# Substitutions in a nanobody against a CHY-type domain-containing protein

The starting design was a nanobody (VHH) that sat against its target, a CHY-type domain-containing protein, using part of its framework as well as all three CDR loops. Every structure and binding change described here came from computation on predicted interfaces, and none was measured.

Target sequence: MKNIHDTPVFGSLVDDKTRCSHYHGPSDIIAILFPCCQRFYPCYKCHEEHSDHPLLKWKKQAFDSKAILCGECGSTLTIHEYVSHSACPTCHASFNPGCKLHYPVYFEWPIETVEE

Starting nanobody: QVQLVESGGGLVQAGGSLRLSCAASGRGIRIYTMGWFRQAPGKEREIVGAIDWVVGITYYADSVRGRVTISRDYAQNTVYLQMNSLKPEDTAVYYCAAVLTFRGGPPPPLGYKIYWGQGTQVTVSS

Backbone model:
Amino acid sequence: MKNIHDTPVFGSLVDDKTRCSHYHGPSDIIAILFPCCQRFYPCYKCHEEHSDHPLLKWKKQAFDSKAILCGECGSTLTIHEYVSHSACPTCHASFNPGCKLHYPVYFEWPIETVEE
Amino acid sequence: QVQLVESGGGLVQAGGSLRLSCAASGRGIRIYTMGWFRQAPGKEREIVGAIDWVVGITYYADSVRGRVTISRDYAQNTVYLQMNSLKPEDTAVYYCAAVLTFRGGPPPPLGYKIYWGQGTQVTVSS
């Protein structure tokens, strides 16, 4: 556990800005609150490694929850704010462009797979 | 209605290069992100890299950083993965993925759909 801008974050952290052993590039700047345990982790792999339970996804009805921590500035975002932007609305630091491809891991989300 | 068509996979010697392509097609699509994932036998699928379609910001996984480049052809809705200095541990099925919306459908974020290609095999021999 490490306090990042006075917010406790759990997982395999490698800096004080939410980078972890799994994701530590310049744009890996967020941590996610998990509804199953009410703890911030940098990623689902950190949750899997440091918890004794499977993750639960956020339900759409709960997307007003302040579940995203920006590691650069310490602001918290609702899930709705997070998925609506490609950068932190407070400090303007860019999110990892791969984050959108991981939304279904953390949030109830429609996924459509189309085969050729 | 949405198709992601991957090409460029195959067998290559260690130290060699390959260029993967993925063309997205579909009526009225607007792309927001494209990326590449890979899955080796017995391992979890992992991200290789991604590009923000609008602004062109790229991301690369540490295992490939410095050896790969992602680029886009905006007019052709095509993402490329240039892989250099290939190693046997790069052997995997490589998947293209896209985050997109449809014209006339809900705007982002509600309208975001995620699509995956069927994958292309890359085999790196010693």

Numbering is sequential along each chain and follows no antibody scheme. The interface centred on a helical stretch of the target, from P97 to P104. Binder A50 and Y59 lay against target P97, binder T33, F37, V99 and I114 surrounded target L101, and framework residues F37 and I47 met target H102. To one side, binder D62 hydrogen-bonded to target H24. Elsewhere, CDR3 reached target V83 and S84 and the target strand carrying E112 and V114.

Each step was made on the best design so far, called the template.

## Step 1: A97Y

Binder A97, at the base of CDR3, only grazed target L101 and was changed to tyrosine. Predicted affinity decreased sharply, and the template stayed as it was. The variant could not be placed reliably on the target, perhaps because there was no room for a ring so near the centre of the interface.

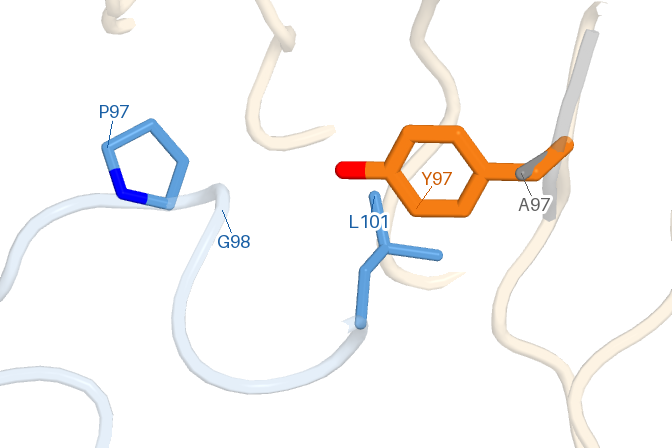
A97Y overlaid on the template's pose, with the old side chain gray, the new one orange and target P97, G98 and L101 blue. In every panel, a dashed line is a polar contact in that particular model; the text follows the consensus of the predictions, so the two can differ.

## Step 2: Y115N

Asparagine replaced CDR3 residue Y115, which lay across target E112 and V114 and hydrogen-bonded to the glutamate. This was predicted to weaken binding greatly. No dependable binding mode emerged. Asparagine can form hydrogen bonds, but probably could not cover the strand as the ring had.

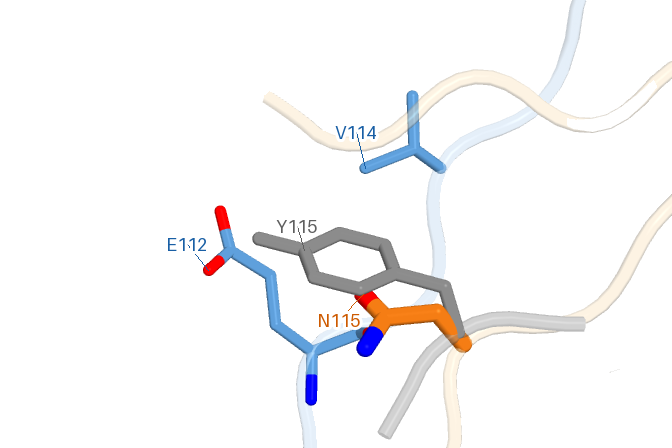
Y115N overlaid on the template's pose, beside target E112 and V114.

## Step 3: Y112M

Binder Y112, in CDR3, rested against target K100 and was changed to methionine. Predicted affinity increased substantially, and the variant became the template.

The methionine lay against target W109. CDR1 also engaged more closely: binder Y32 met target K100, while binder T33 contacted target P97 and hydrogen-bonded to its backbone. Binder P109 lost its contact with target S84, and binder Y115 its hydrogen bond to target E112. A flexible, nonpolar chain probably fitted beside the tryptophan better than a rigid ring, letting the rest of the nanobody settle.

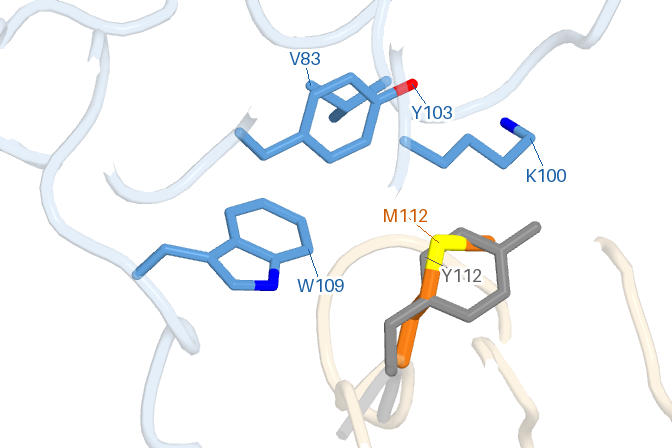
Y112M among target V83, K100, Y103 and W109.

## Step 4: A50P

In CDR2, A50 sat against target P97 and was replaced by proline. The variant was predicted to bind far worse and was dropped. The nanobody adopted a different pose, with the proline against target H102 and V105. Proline restricts the backbone and removes its amide hydrogen, which may have distorted the surface that received target P97.

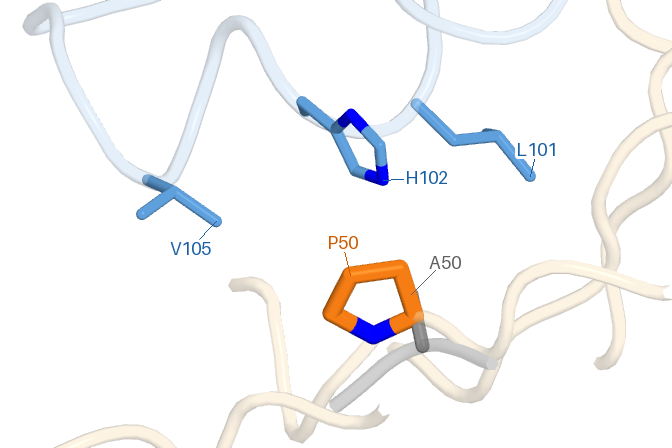
A50P near target L101, H102 and V105, with the old binder overlaid on the new pose.

## Step 5: I57L and P108A

CDR2 residue I57, which brushed target S27, S94 and P97, became leucine, while CDR3 residue P108, which skimmed target S84, became alanine. The pair was expected to hurt binding and was not kept.

The leucine made fuller contact with target P97, but the alanine had no lasting partner. Binder T33 no longer pressed against target P97, and binder P109 and L110 came away from target I111. This step alone could not separate the two substitutions.

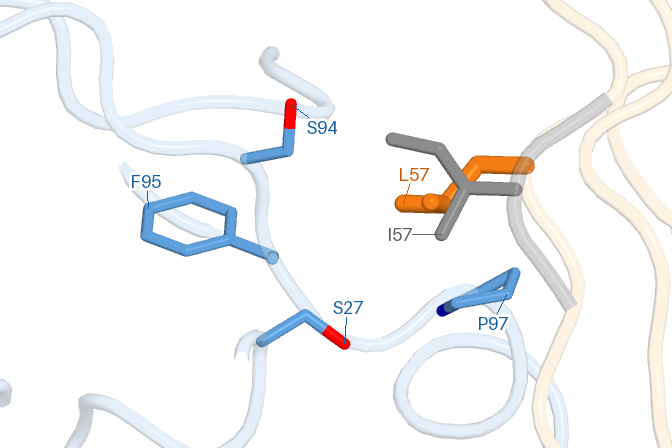
I57L beside target S27, S94, F95 and P97.

## Step 6: P108A

Here binder P108, with its light touch on target S84, was changed to alanine alone. Predicted affinity decreased again, so this substitution could account for the previous loss. The alanine made no steady contact. So faint a contact explains little, and proline may have contributed through its nonpolar bulk or by shaping the loop.

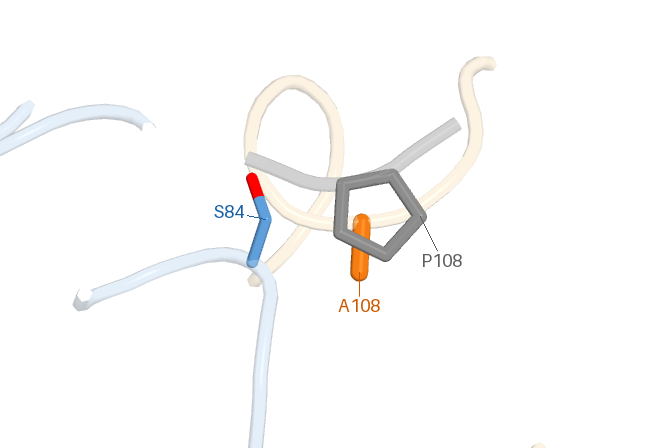
P108A beside target S84.

## Step 7: G28S and I57L

Serine replaced G28 in CDR1, which had no regular target contact, and leucine replaced binder I57, at the fringe of target S27, S94 and P97. Together they were predicted to weaken binding severely, leaving the template unchanged.

The pose shifted, putting the serine just within reach of target E48 and the leucine against target L101. Binder T33 lost its hydrogen bond to the target P97 backbone, and binder P109 and L110 left target I111. Either substitution could have caused the movement.

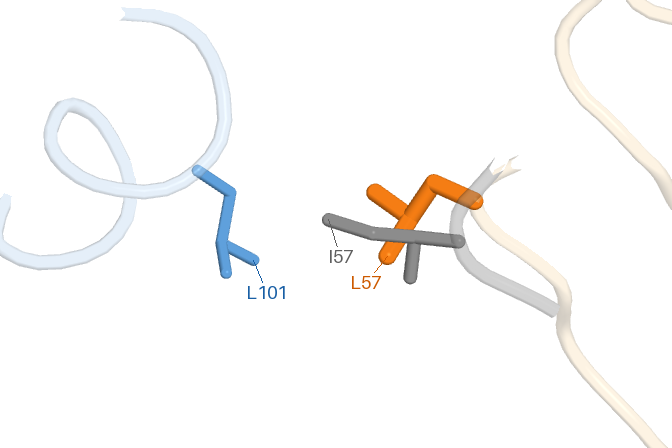
I57L near target L101, with the old binder overlaid on the new pose.

## Step 8: L110G and I114L

In CDR3, L110, which leaned on target I111, became glycine, and I114, which contacted target L101 and P104, became leucine. This variant was predicted to bind better and became the template, with Y112M retained.

The glycine had no stable contact, but binder L114 kept both earlier partners, took up target I111 and formed backbone-to-backbone hydrogen bonds with target P110 and E112. Binder M112, K113 and Y115 gained contacts with target K100, I111 and E112, respectively. Meanwhile binder V99 left target L101, and binder P109 left target I111.

Glycine's flexibility, or leucine's branching farther from the backbone, may have let CDR3 align with the target strand. Neither was tested alone, so the credit belongs to the pair.

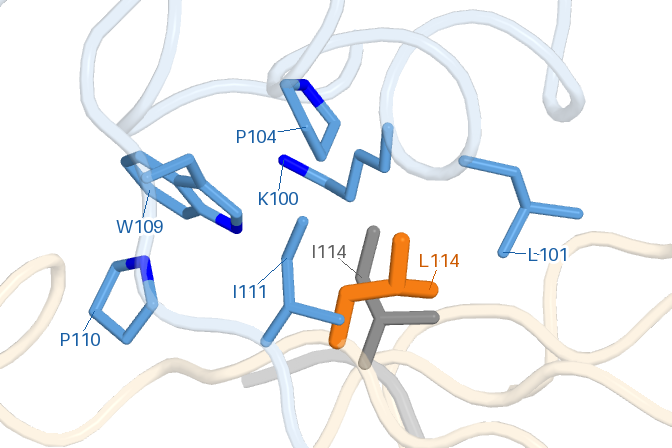
I114L among target K100, L101, P104, W109, P110 and I111.

## Step 9: M112I

Binder M112, by now touching both K100 and W109 of the target, was changed to isoleucine. Predicted affinity decreased steeply, and methionine stayed. The complex could not be modelled with confidence. Hydrophobicity alone was apparently insufficient, and a shorter chain branched next to the backbone may have fitted poorly.

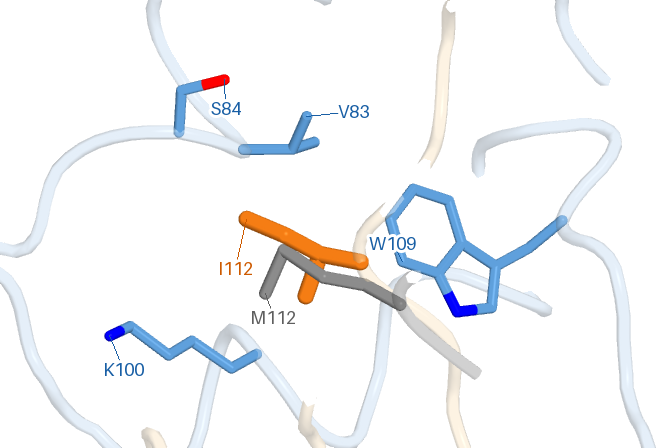
M112I among target V83, S84, K100 and W109.

## Step 10: T58R and Y59Q

In CDR2, T58, which grazed target P97, became arginine, and Y59, which covered target Y23, N96 and P97, became glutamine. The pair was expected to hurt considerably and was discarded.

The arginine remained marginal to target P97, while the glutamine kept only target N96. Farther away, binder M112 lost target K100 and binder K113 lost target I111. Removing the broad aromatic surface was a plausible cause, although the added charge could also have mattered.

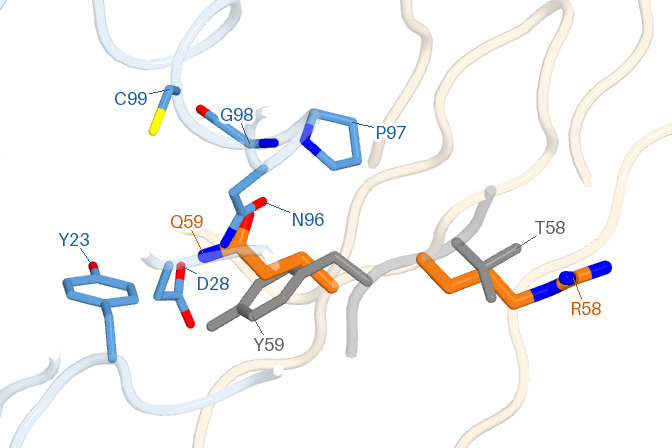
Y59Q and T58R with target Y23, D28, N96, P97, G98 and C99.

## Step 11: P108D

Aspartate replaced binder P108, at the edge of target S84. The variant was predicted to bind much worse and was set aside. The aspartate found no steady partner, and binder M112, K113 and Q118 lost contact with target K100, I111 and E115, respectively. A small, charged side chain may have unsettled CDR3 well beyond its own position.

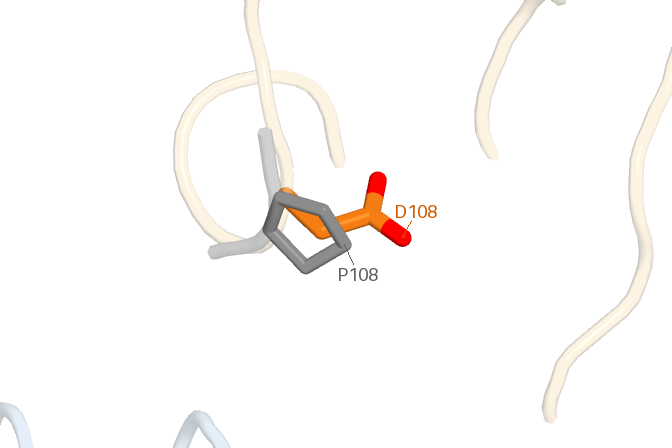
P108D, with no target residue close enough to be drawn.

## Step 12: M112Y

Binder M112, lying against target K100 and W109, was returned to the original tyrosine. A large decrease in predicted affinity followed, so the template kept methionine. The ring contacted only target W109, and binder Y32, K113 and Y115 lost target K100, I111 and V114, respectively. As in step 3, the bulkier residue seemed to hold neighbouring parts of the nanobody away.

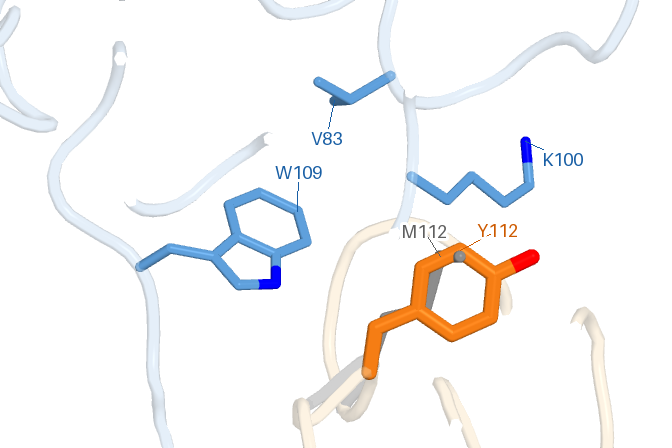
M112Y beside target V83, K100 and W109.

## Step 13: A50G and Y59A

Binder A50, against target P97, became glycine, and binder Y59, against target Y23, N96 and P97, became alanine. This was predicted to weaken binding markedly, and neither was carried forward.

The glycine scarcely reached target P97, which was also the alanine's only remaining partner. Binder I47 gained target G98, but binder Y32 and M112 left target K100, and binder K113 left target I111. Together the substitutions probably removed too much of the surface around the target proline.

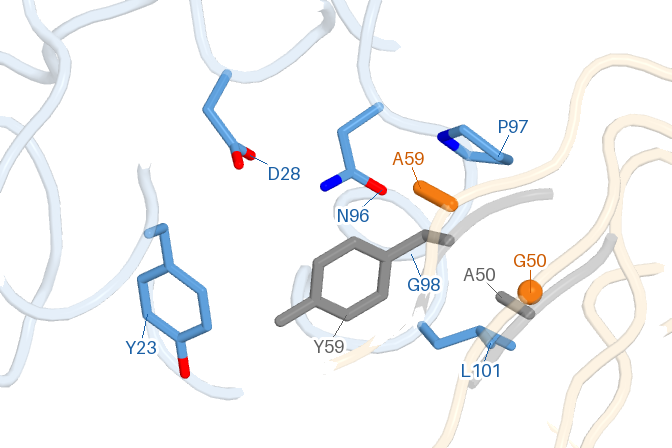
Y59A and A50G with target Y23, D28, N96, P97, G98 and L101.

## Step 14: A50F and P109L

Phenylalanine replaced binder A50, beside target P97, and leucine replaced CDR3 residue P109, which rested on target H80 and V83. Predicted affinity decreased greatly, and the template stood. No convincing pose was found. The ring may have crowded the interface, or losing the proline may have loosened CDR3.

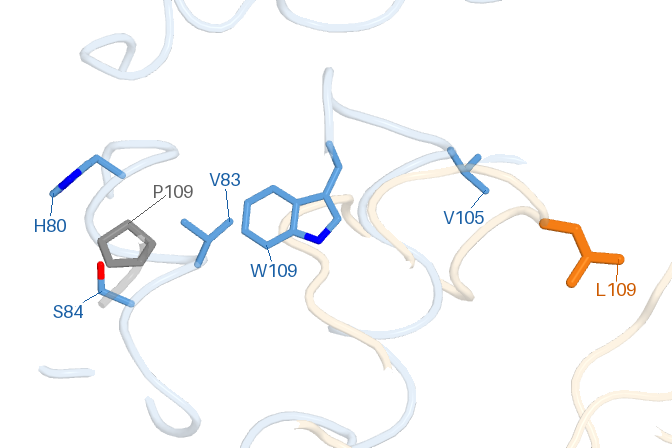
P109L overlaid on the template's pose, near target H80, V83, S84, V105 and W109.

## Step 15: P108I

Binder P108, in glancing contact with target S84, was changed to isoleucine. Predicted affinity was essentially unchanged, and the template kept proline. The isoleucine brushed the same serine, while binder V2 gained target V114 and binder K113 lost target I111. Set beside alanine and aspartate, this suggested that nonpolar bulk mattered more here than the proline ring itself.

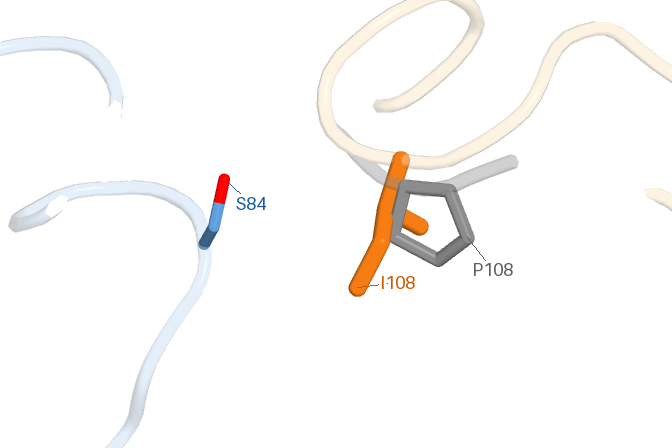
P108I beside target S84.

## Step 16: R103L

CDR3 residue R103, which had no persistent target contact, became leucine. This was expected to hurt badly, and arginine was retained. The variant had no reliable pose. Interface contacts did not explain the result, though the arginine may have supported the loop's shape.

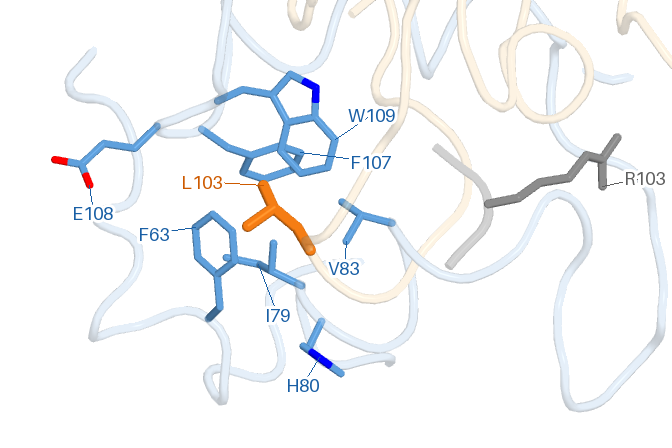
R103L overlaid on the template's pose, with target F63, I79, H80, V83, F107, E108 and W109.

## Step 17: K113Y

Tyrosine replaced CDR3 residue K113, which ran along target P110 and I111 and formed a salt bridge with target E112. The variant was predicted to bind far worse and was not adopted. Its placement was uncertain. Lysine offered a slender hydrocarbon stem and a positive tip, a combination that a neutral ring probably could not replace.

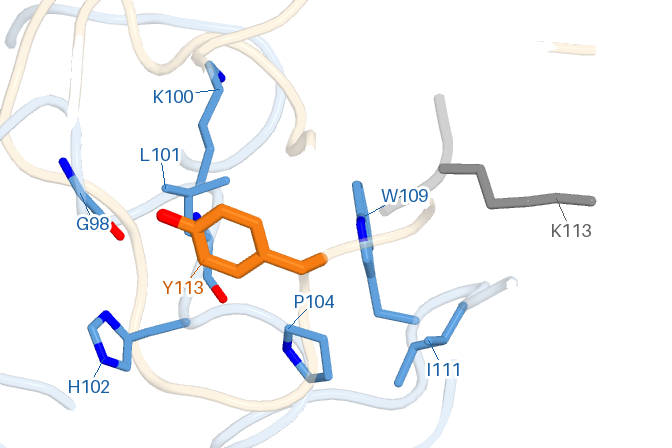
K113Y overlaid on the template's pose, with target G98, K100, L101, H102, P104, W109 and I111.

## The design with L110G, Y112M and I114L

The best design was the template from step 8, carrying L110G, Y112M and I114L. It was predicted to bind far better than the starting nanobody, and its interface was modelled with confidence.

Final nanobody: QVQLVESGGGLVQAGGSLRLSCAASGRGIRIYTMGWFRQAPGKEREIVGAIDWVVGITYYADSVRGRVTISRDYAQNTVYLQMNSLKPEDTAVYYCAAVLTFRGGPPPPGGMKLYWGQGTQVTVSS

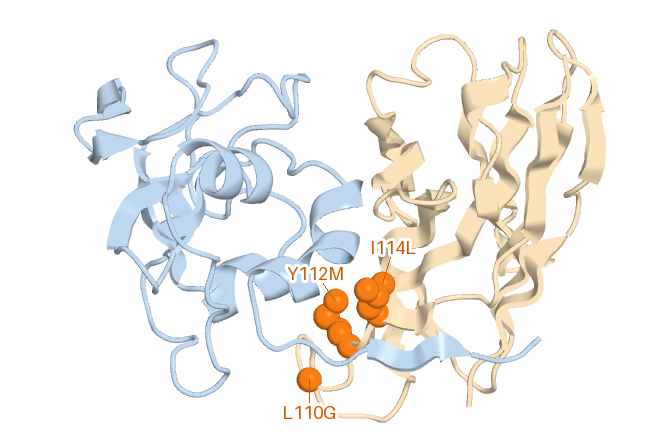
The whole final complex, with the target pale blue, the binder pale orange and the side chains that differ from the start as orange spheres.

## What this target wants from a binder

The predictions favored a close, largely nonpolar fit around target P97, K100, L101 and H102, supplied by binder Y32, T33, F37, I47, A50, I57, Y59 and V99. Near target P97, they preferred a small alanine at binder position 50 and an aromatic ring at 59, although the ring was only ever replaced in pairs of substitutions. The clearest preference was at binder position 112, where flexible methionine suited target K100 and W109 far better than tyrosine or isoleucine.

They also favored backbone pairing along target P110 to V114, through binder L114 and W116. Leucine at binder position 114 was preferred in combination with glycine at 110. Alongside it, the binder did best with a positive lysine at 113 for target E112 and a broad tyrosine at 115 over the strand.

The predictions argued against a large ring at binder position 97, proline at 50, and alanine or aspartate at 108, where proline and isoleucine served about equally. They also disfavored leucine in place of binder R103, so a CDR3 residue with little target contact should not be assumed free to change.